# Designing a minibinder against a putative acetyltransferase

Our target is a putative acetyltransferase from Alphaproteobacteria.

Here is its sequence: MPEIRKARKDDLVDLMEIWRRSVRATHDFLSESDFRAIEAAVAGSYLPEARLWVAVDGRDSPLAFMGLTAAHIDSLFVDPDARGKGLGAQLVAHARQVAGRRLTLEVNEQNEQALGFYQKMGFAVTGRSPRDGDGRPYPLLHMSLRAP

And here is the starting binder: MSEGDIETVVADLSAAKRSGGYKFVPVRVPRSNLLFFPLAQALASLVERLEAGEITPEEHAEKALKVVRFMDRMAEKYPDKPDGLRIVKIR

Co-folded model of the target and the binder:
């Protein structure tokens, strides 16, 4: 059973690799230049400052991570090689345990797999932004957990 | 299960905040320099864990090599050219 722990600063490279592999597998709508800009921002700014929970294997090797600020899930990524183990659901359950049932998040509208996953977890769409937080033309769906 | 895999790109960079009335001005920097401080913190964390006995010298060497190799890959991908912006604090 994977353990969930807080991230350490020395997890940075392993988490970046999870991010890169996951995004390459599911975000083919990103232009190459946008991918590189986001990659630099994630490695240089987001991951070093975010409040991260990490799912690790028996050797303390990261398999997935989630950013969680108060009740808002900032990010959730699972290494493609760790798929089929329910790690996404385990991280959402952990978020509910730590922050309560009123969880919120944003997901790229074009990421149909992630949208479907969150809907299965009980999230409902509550709004839409036509651009992401940096003004890029990648619409975001706003979602909230409604199940008690 | 494969349906349980989630990939969400949420750049919460818009939450970057002024502190103490400082003014932030964009400054162009090489992309390799954007990573310098976080990678140095990762290496420092590994040294602290080695000194605390939390990892062995072999584990430290292995993990530190990953950081150095990542730094080399990012420097190769993002040559030392001004193609990124950095916000710095100015009074």
């Amino acid at each position: 059973m994977p353990e969930i722990r807080k991230a350490r600063k020395d997890d940075l490279v392993d988490l970046m690799e999870i991010w890169r592999r996951s995004v390459r597998a599911t975000h083919d709508f990103l232009s190459e230049s946008d991918f590189r800009a986001i990659e630099a921002a994630v490695a240089g700014s987001y991951l070093p400052e975010a409040r991260l929970w990490v799912a690790v294997d028996g050797r303390d090797s990261p398999l997935a991570f989630m950013g969680l600020t108060a009740a808002h899930i900032d990010s959730l990524f699972v290494d493609p090689d760790a798929r089929g183990k329910g790690l996404g659901a385990q991280l959402v359950a952990h978020a509910r345990q730590v922050a309560g049932r009123r969880l919120t998040l944003e997901v790229n509208e074009q990421n149909e797999q992630a949208l479907g996953f969150y809907q299965k977890m009980g999230f409902a769409v509550t709004g839409r932004s036509p651009r992401d937080g940096d003004g890029r033309p990648y619409p975001l769906l706003h979602m909230s957990l409604r199940a008690p | 299960m494969s349906e349980g895999d989630i990939e969400t790109v949420v750049a919460d960079l818009s939450a970057a905040k002024r502190s103490g009335g400082y003014k932030f001005v964009p400054v162009r920097v090489p992309r390799s320099n954007l990573l310098f401080f976080p990678l140095a913190q990762a290496l420092a964390s590994l040294v602290e864990r080695l000194e605390a006995g939390e990892i062995t010298p072999e584990e430290h060497a292995e993990k530190a090599l990953k950081v150095v190799r990542f730094m080399d890959r990012m420097a190769e991908k993002y040559p030392d050219k001004p193609d990124g912006l950095r916000i710095v604090k100015i009074r």

Every structure and binding outcome that follows is computed, not measured.

## The binder's loops

We begin with binder glutamate 3 to asparagine, at a loop position with no lasting target contact. Predicted binding remains comparable, so the starting design stays the incumbent, our best so far. Asn3 finds no partner either. The pose shifts, and binder Ile6 and Met74 leave target Phe117 and Glu39, without evident cost.

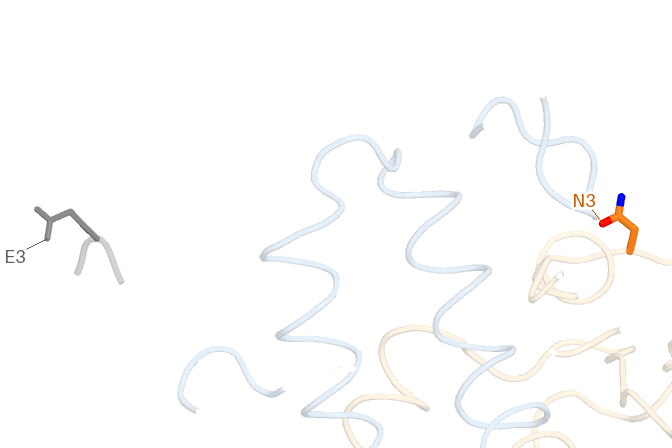
Glutamate 3 to asparagine, with the old binder laid onto the new pose, the old side chain gray and the new orange; target residues, blue elsewhere, are too distant to appear. These views use one predicted model apiece and draw its polar contacts as dashes; the description keeps to bonds found in a majority of the models.

Next comes tyrosine 78 to histidine. This loop tyrosine rests against target Arg36 and hydrogen-bonds to target Glu39. The substitution seems to help predicted binding, and this design becomes the incumbent. His78 only grazes target Arg36 and Ala40, and the binder sits differently, so local contacts don't explain the gain.

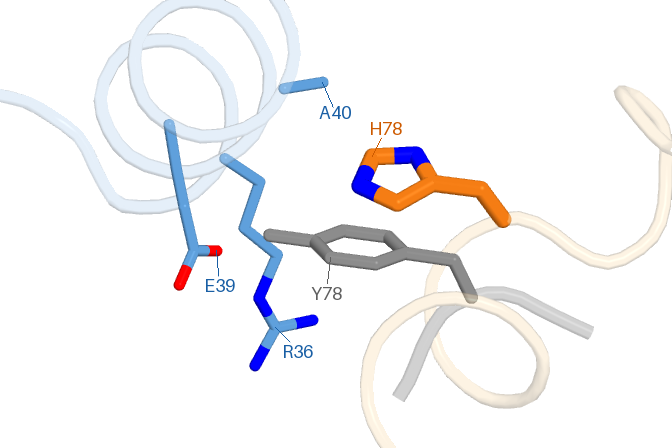
Tyrosine 78 to histidine, beside target Arg36, Glu39 and Ala40.

## The first helix and an outlying strand

Now take leucine 46 to methionine, in the first helix, where the leucine lies against target Asp10. Relative to the incumbent, this lowers predicted affinity. Met46 still meets Asp10, while binder Ser45 gains contact with target Lys9 and binder Lys63 forms a salt bridge to Asp10. Perhaps leucine's compact, branched shape matters more than these additions.

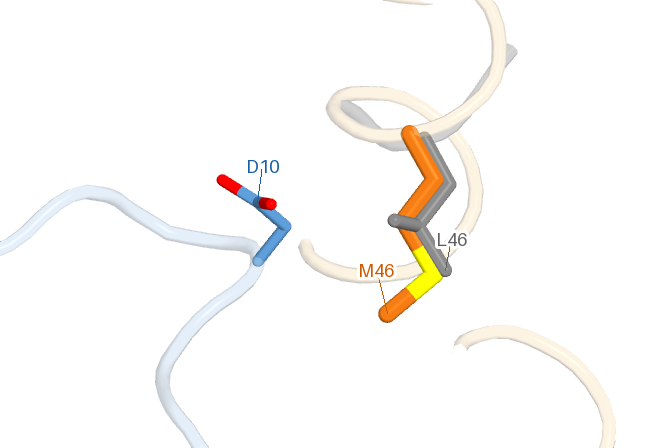
Leucine 46 to methionine, beside target Asp10.

This design combines glutamine 41 to isoleucine, arginine 49 to glutamate and lysine 89 to glutamate. In the first helix, Gln41 touches target Lys9, and Arg49 forms a salt bridge with target Asp10 while leaning on the like-charged target Arg8. Lys89, on the third strand, has no steady partner. Modelled binding deteriorates sharply, and no reliable pose emerges. Reversing the charge beside Asp10 is a plausible cause, though we can't separate the substitutions.

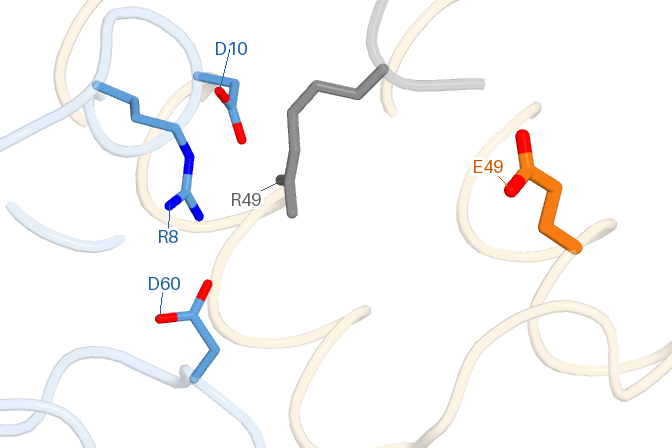
Arginine 49 to glutamate, laid onto the earlier pose near target Arg8, Asp10 and Asp60.

What about glutamate 7 to valine, on the first strand and clear of the target? It seems not to matter for predicted binding, and we keep the incumbent. Val7 also stays out of contact, which is probably why.

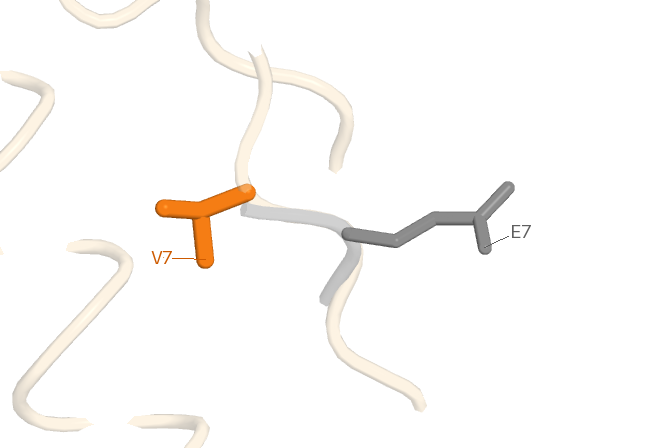
Glutamate 7 to valine, with no target residue near enough to draw.

Back in the first helix, we try serine 45 to aspartate. The serine nestles against target Asp10 and hydrogen-bonds to it. Expected affinity falls far below the incumbent's. The binder can't be placed with confidence, plausibly because a larger, negative side chain now faces another carboxylate.

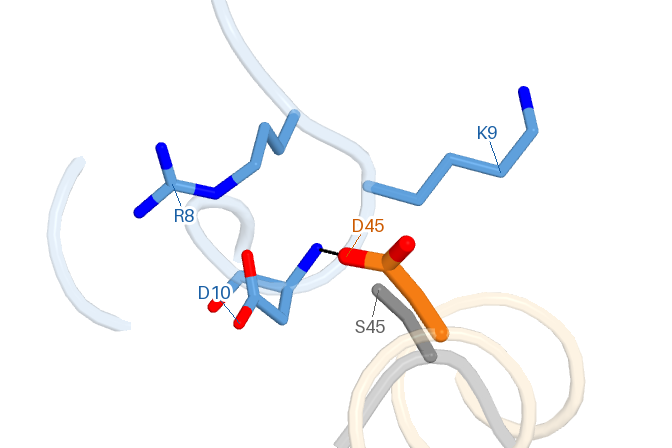
Serine 45 to aspartate, with target Arg8, Lys9 and Asp10.

Arginine 49 to alanine removes the side chain that reaches target Arg8 and Asp10. Computed binding deteriorates severely, leaving no convincing pose. This substitution stands alone, so we can infer that binder Arg49 matters, probably because its salt bridge outweighs any repulsion from Arg8.

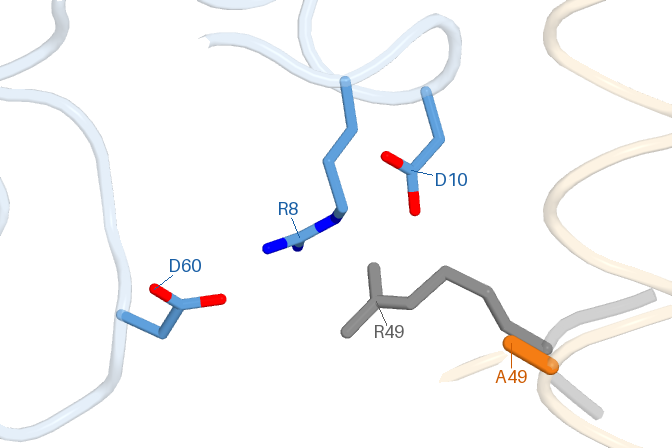
Arginine 49 to alanine, with target Arg8, Asp10 and Asp60.

Consider glutamine 41 to phenylalanine, at the position resting on target Lys9. This seems to hurt predicted binding. The ring only brushes Lys9, although binder Leu35 and His78 gain contacts with target Ala43 and Arg36. A bulky hydrophobic group may be a poor neighbour for that charged lysine.

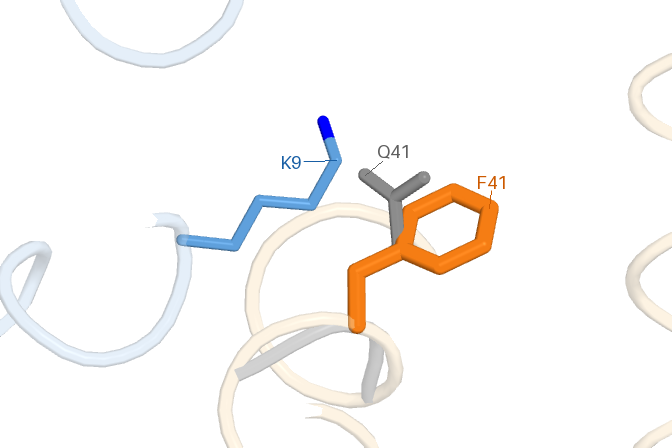
Glutamine 41 to phenylalanine, beside target Lys9.

Leucine 46 to arginine puts a positive charge where the leucine meets target Asp10. Against the incumbent, it lowers modelled affinity drastically, and no trustworthy pose remains. Since methionine also does worse here, shape may count for more than the chance of a salt bridge.

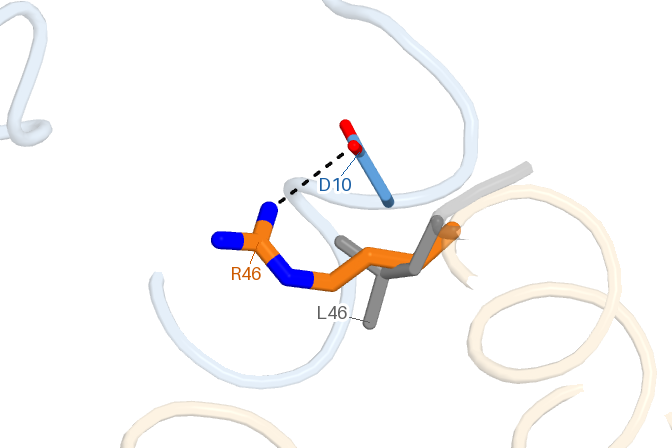
Leucine 46 to arginine, beside target Asp10.

## The face formed by both helices

In the second helix, we change phenylalanine 70 to aspartate. The ring lies across target Val13, Met16 and Ala43. Predicted binding deteriorates greatly. In a shifted pose, Asp70 still touches Val13 and forms a salt bridge with target Arg20, which binder Arg73 now contacts too. The new charge pair apparently can't repay uncovering a hydrophobic patch.

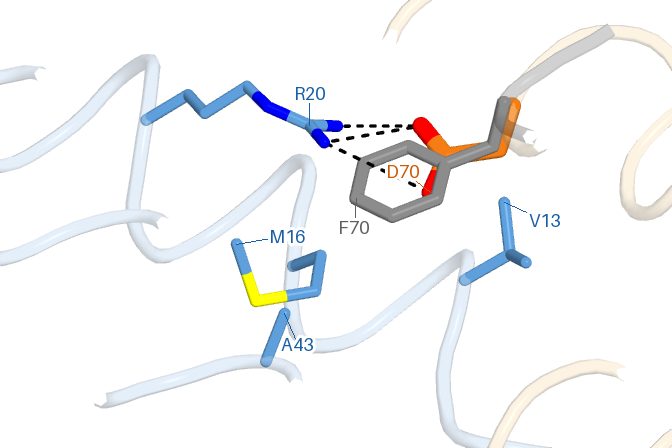
Phenylalanine 70 to aspartate, among target Val13, Met16, Arg20 and Ala43.

The next design joins glutamate 3 to aspartate, proline 26 to isoleucine and glutamine 41 to glutamate. Glu3 and Pro26, the latter on the second strand, have no stable target contacts, while Gln41 touches target Lys9. Together the substitutions seem to help computed binding, and all three pass into the new incumbent. Glu41 keeps the contact with Lys9 and adds a salt bridge, while binder Lys66 and His78 settle against target Val13 and Arg36. The bridge is a likely contributor, but binder Asp3 and Ile26, though out of contact, could act through the fold.

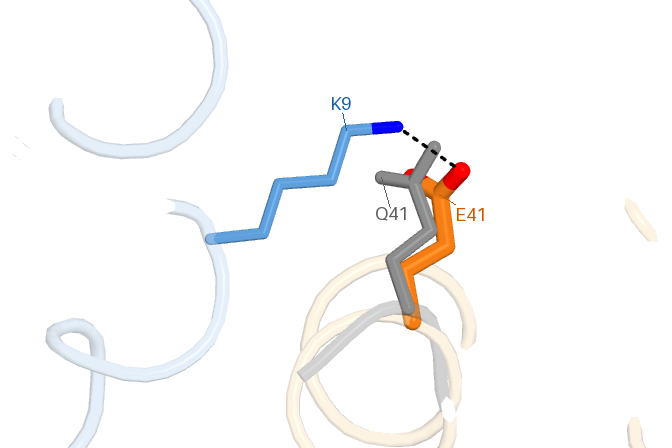
Glutamine 41 to glutamate, beside target Lys9.

Serine 45 to alanine removes the hydroxyl that hydrogen-bonds to target Asp10. Predicted affinity stays about level with the incumbent's, so we retain serine. Ala45 still sits against Asp10, although some packing on target Arg8, Lys9 and Val13 is lost elsewhere. Being small may matter more here than making the hydrogen bond.

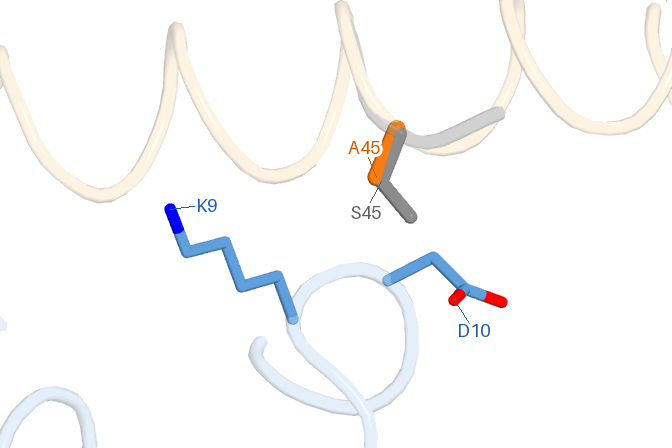
Serine 45 to alanine, with target Lys9 and Asp10.

Aspartate 80 to glutamate lengthens a loop residue that has no regular contact with the target. Modelled binding remains comparable, and the incumbent stands. Glu80 keeps the charge and likewise engages nothing, so presumably the interface hardly changes.

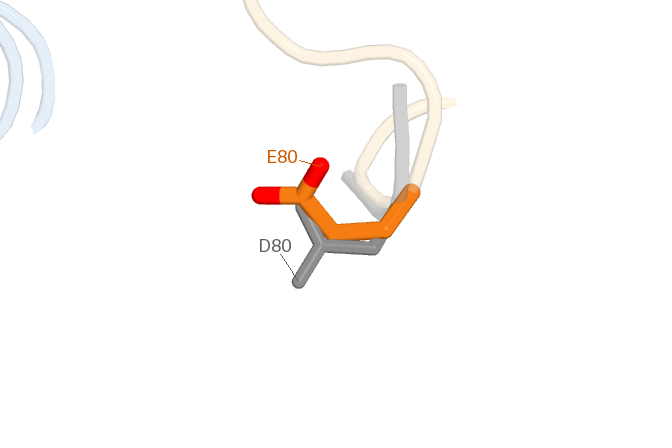
Aspartate 80 to glutamate, with no target residue within drawing distance.

Now we try phenylalanine 70 to leucine, replacing the ring that covers target Val13 and Met16. This seems to hurt predicted binding badly. Leu70 touches both residues, and binder Glu41 loses its packing against target Lys9, which hardly explains so large a drop. Taken with the aspartate result, it suggests that the broad aromatic surface matters.

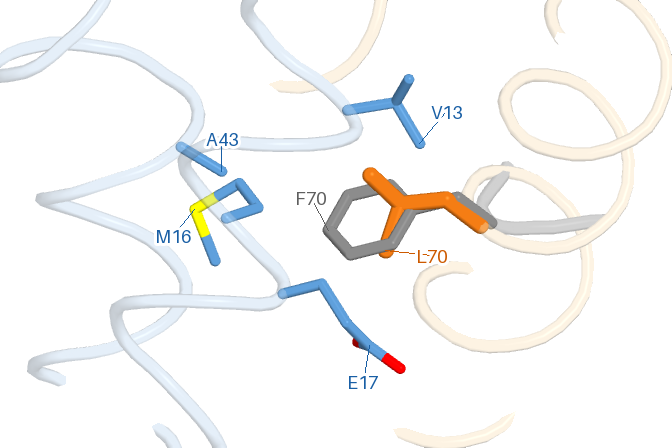
Phenylalanine 70 to leucine, among target Val13, Met16, Glu17 and Ala43.

## The charged contacts and their neighbours

Here we combine glutamate 41 to threonine, arginine 49 to tryptophan and methionine 74 to asparagine. Glu41 and Arg49 form salt bridges with target Lys9 and Asp10, and Met74, in the second helix, rests on target Glu39. Compared with the incumbent, expected affinity drops steeply, with no dependable pose. Losing both bridges could account for that, though no single substitution can take the blame.

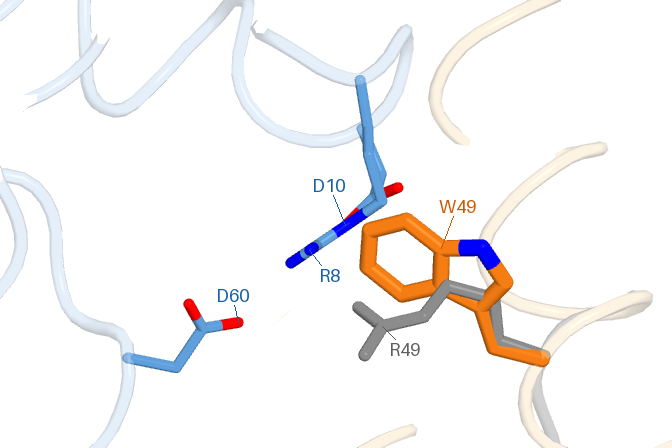
Arginine 49 to tryptophan, laid onto the earlier pose near target Arg8, Asp10 and Asp60.

Another design brings leucine 46 to phenylalanine, lysine 66 to arginine and lysine 77 to glutamate. Leu46 meets target Asp10. In the second helix, Lys66 touches target Val13 and pairs with target Asp14, while Lys77 pairs with target Glu39. Predicted binding deteriorates.

Phe46 still meets Asp10, and Arg66 keeps the bridge but leaves Val13. Glu77 pairs with target Arg20 and Arg36, yet sits near the negative Glu39. Elsewhere, binder Phe70 reaches target Glu17, binder His78 hydrogen-bonds to Glu39, and binder Arg49 loses its packing against target Arg8. Repulsion and lost packing may outweigh the gains, but the causes are entangled.

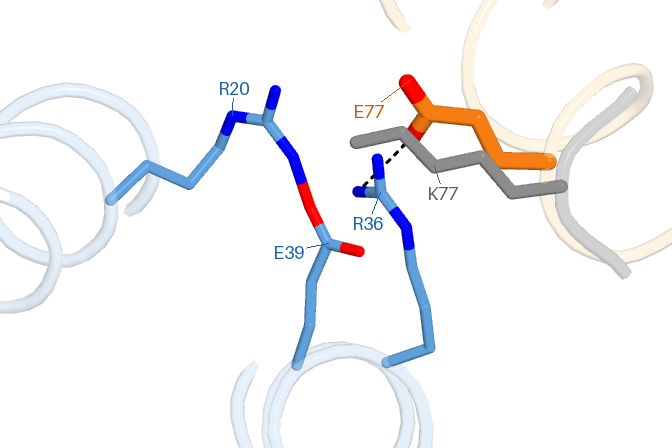
Lysine 77 to glutamate, among target Arg20, Arg36 and Glu39.

We turn to leucine 35 to phenylalanine, leucine 46 to lysine and lysine 63 to glutamine. Leu35, in a loop, lies on target Ala40, Leu46 lies on target Asp10, and Lys63, in the second helix, just skims target Asp14. The combination seems very damaging to modelled binding, and the binder's placement becomes uncertain. Lys46 is a suspect, given how arginine behaves there, but this design doesn't isolate it.

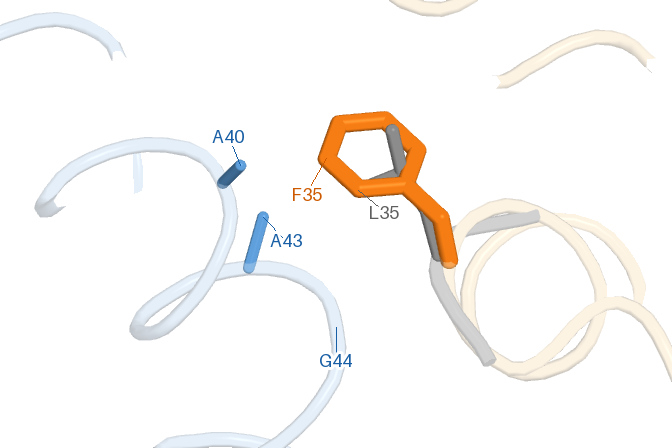
Leucine 35 to phenylalanine, with target Ala40, Ala43 and Gly44.

Serine 45 to arginine swaps the small hydrogen-bonding partner of target Asp10 for a long, positive one. This takes predicted affinity far below the incumbent's, and no credible pose appears. With either charge faring badly and alanine tolerated, the likely constraint is space.

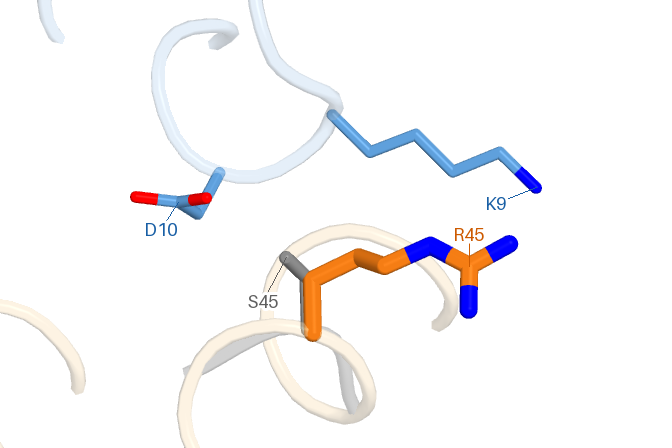
Serine 45 to arginine, laid onto the earlier pose near target Lys9 and Asp10.

## The whole interface

Our best design carries glutamate 3 to aspartate, proline 26 to isoleucine, glutamine 41 to glutamate and tyrosine 78 to histidine. It is predicted to bind far better than the start, with a confidently modelled interface.

Here is its sequence: MSDGDIETVVADLSAAKRSGGYKFVIVRVPRSNLLFFPLAEALASLVERLEAGEITPEEHAEKALKVVRFMDRMAEKHPDKPDGLRIVKIR

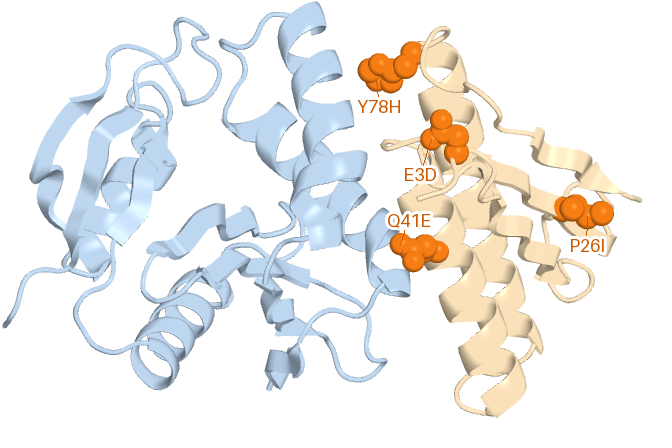
The final complex, with the target pale blue, the binder pale orange and the side chains that differ from the start as orange spheres.

So what does this target want? Around target Asp10, the predictions favor a small, neutral residue at binder position 45, leucine at 46 and arginine at 49. Over target Val13 and Met16, they favor the aromatic ring of binder Phe70. They prefer histidine to tyrosine at binder position 78, and support glutamate at 41 opposite target Lys9, though only as part of a combination. Binder Lys66, Arg73 and Lys77 add modelled salt bridges to target Asp14, Glu17 and Glu39, none tested alone.

In the binder, the predictions argue against charge or bulk at 45, long or positive replacements at 46, phenylalanine at 41, and giving up Arg49 or Phe70. They favor complementary charges, it seems, only where the side chain also fits.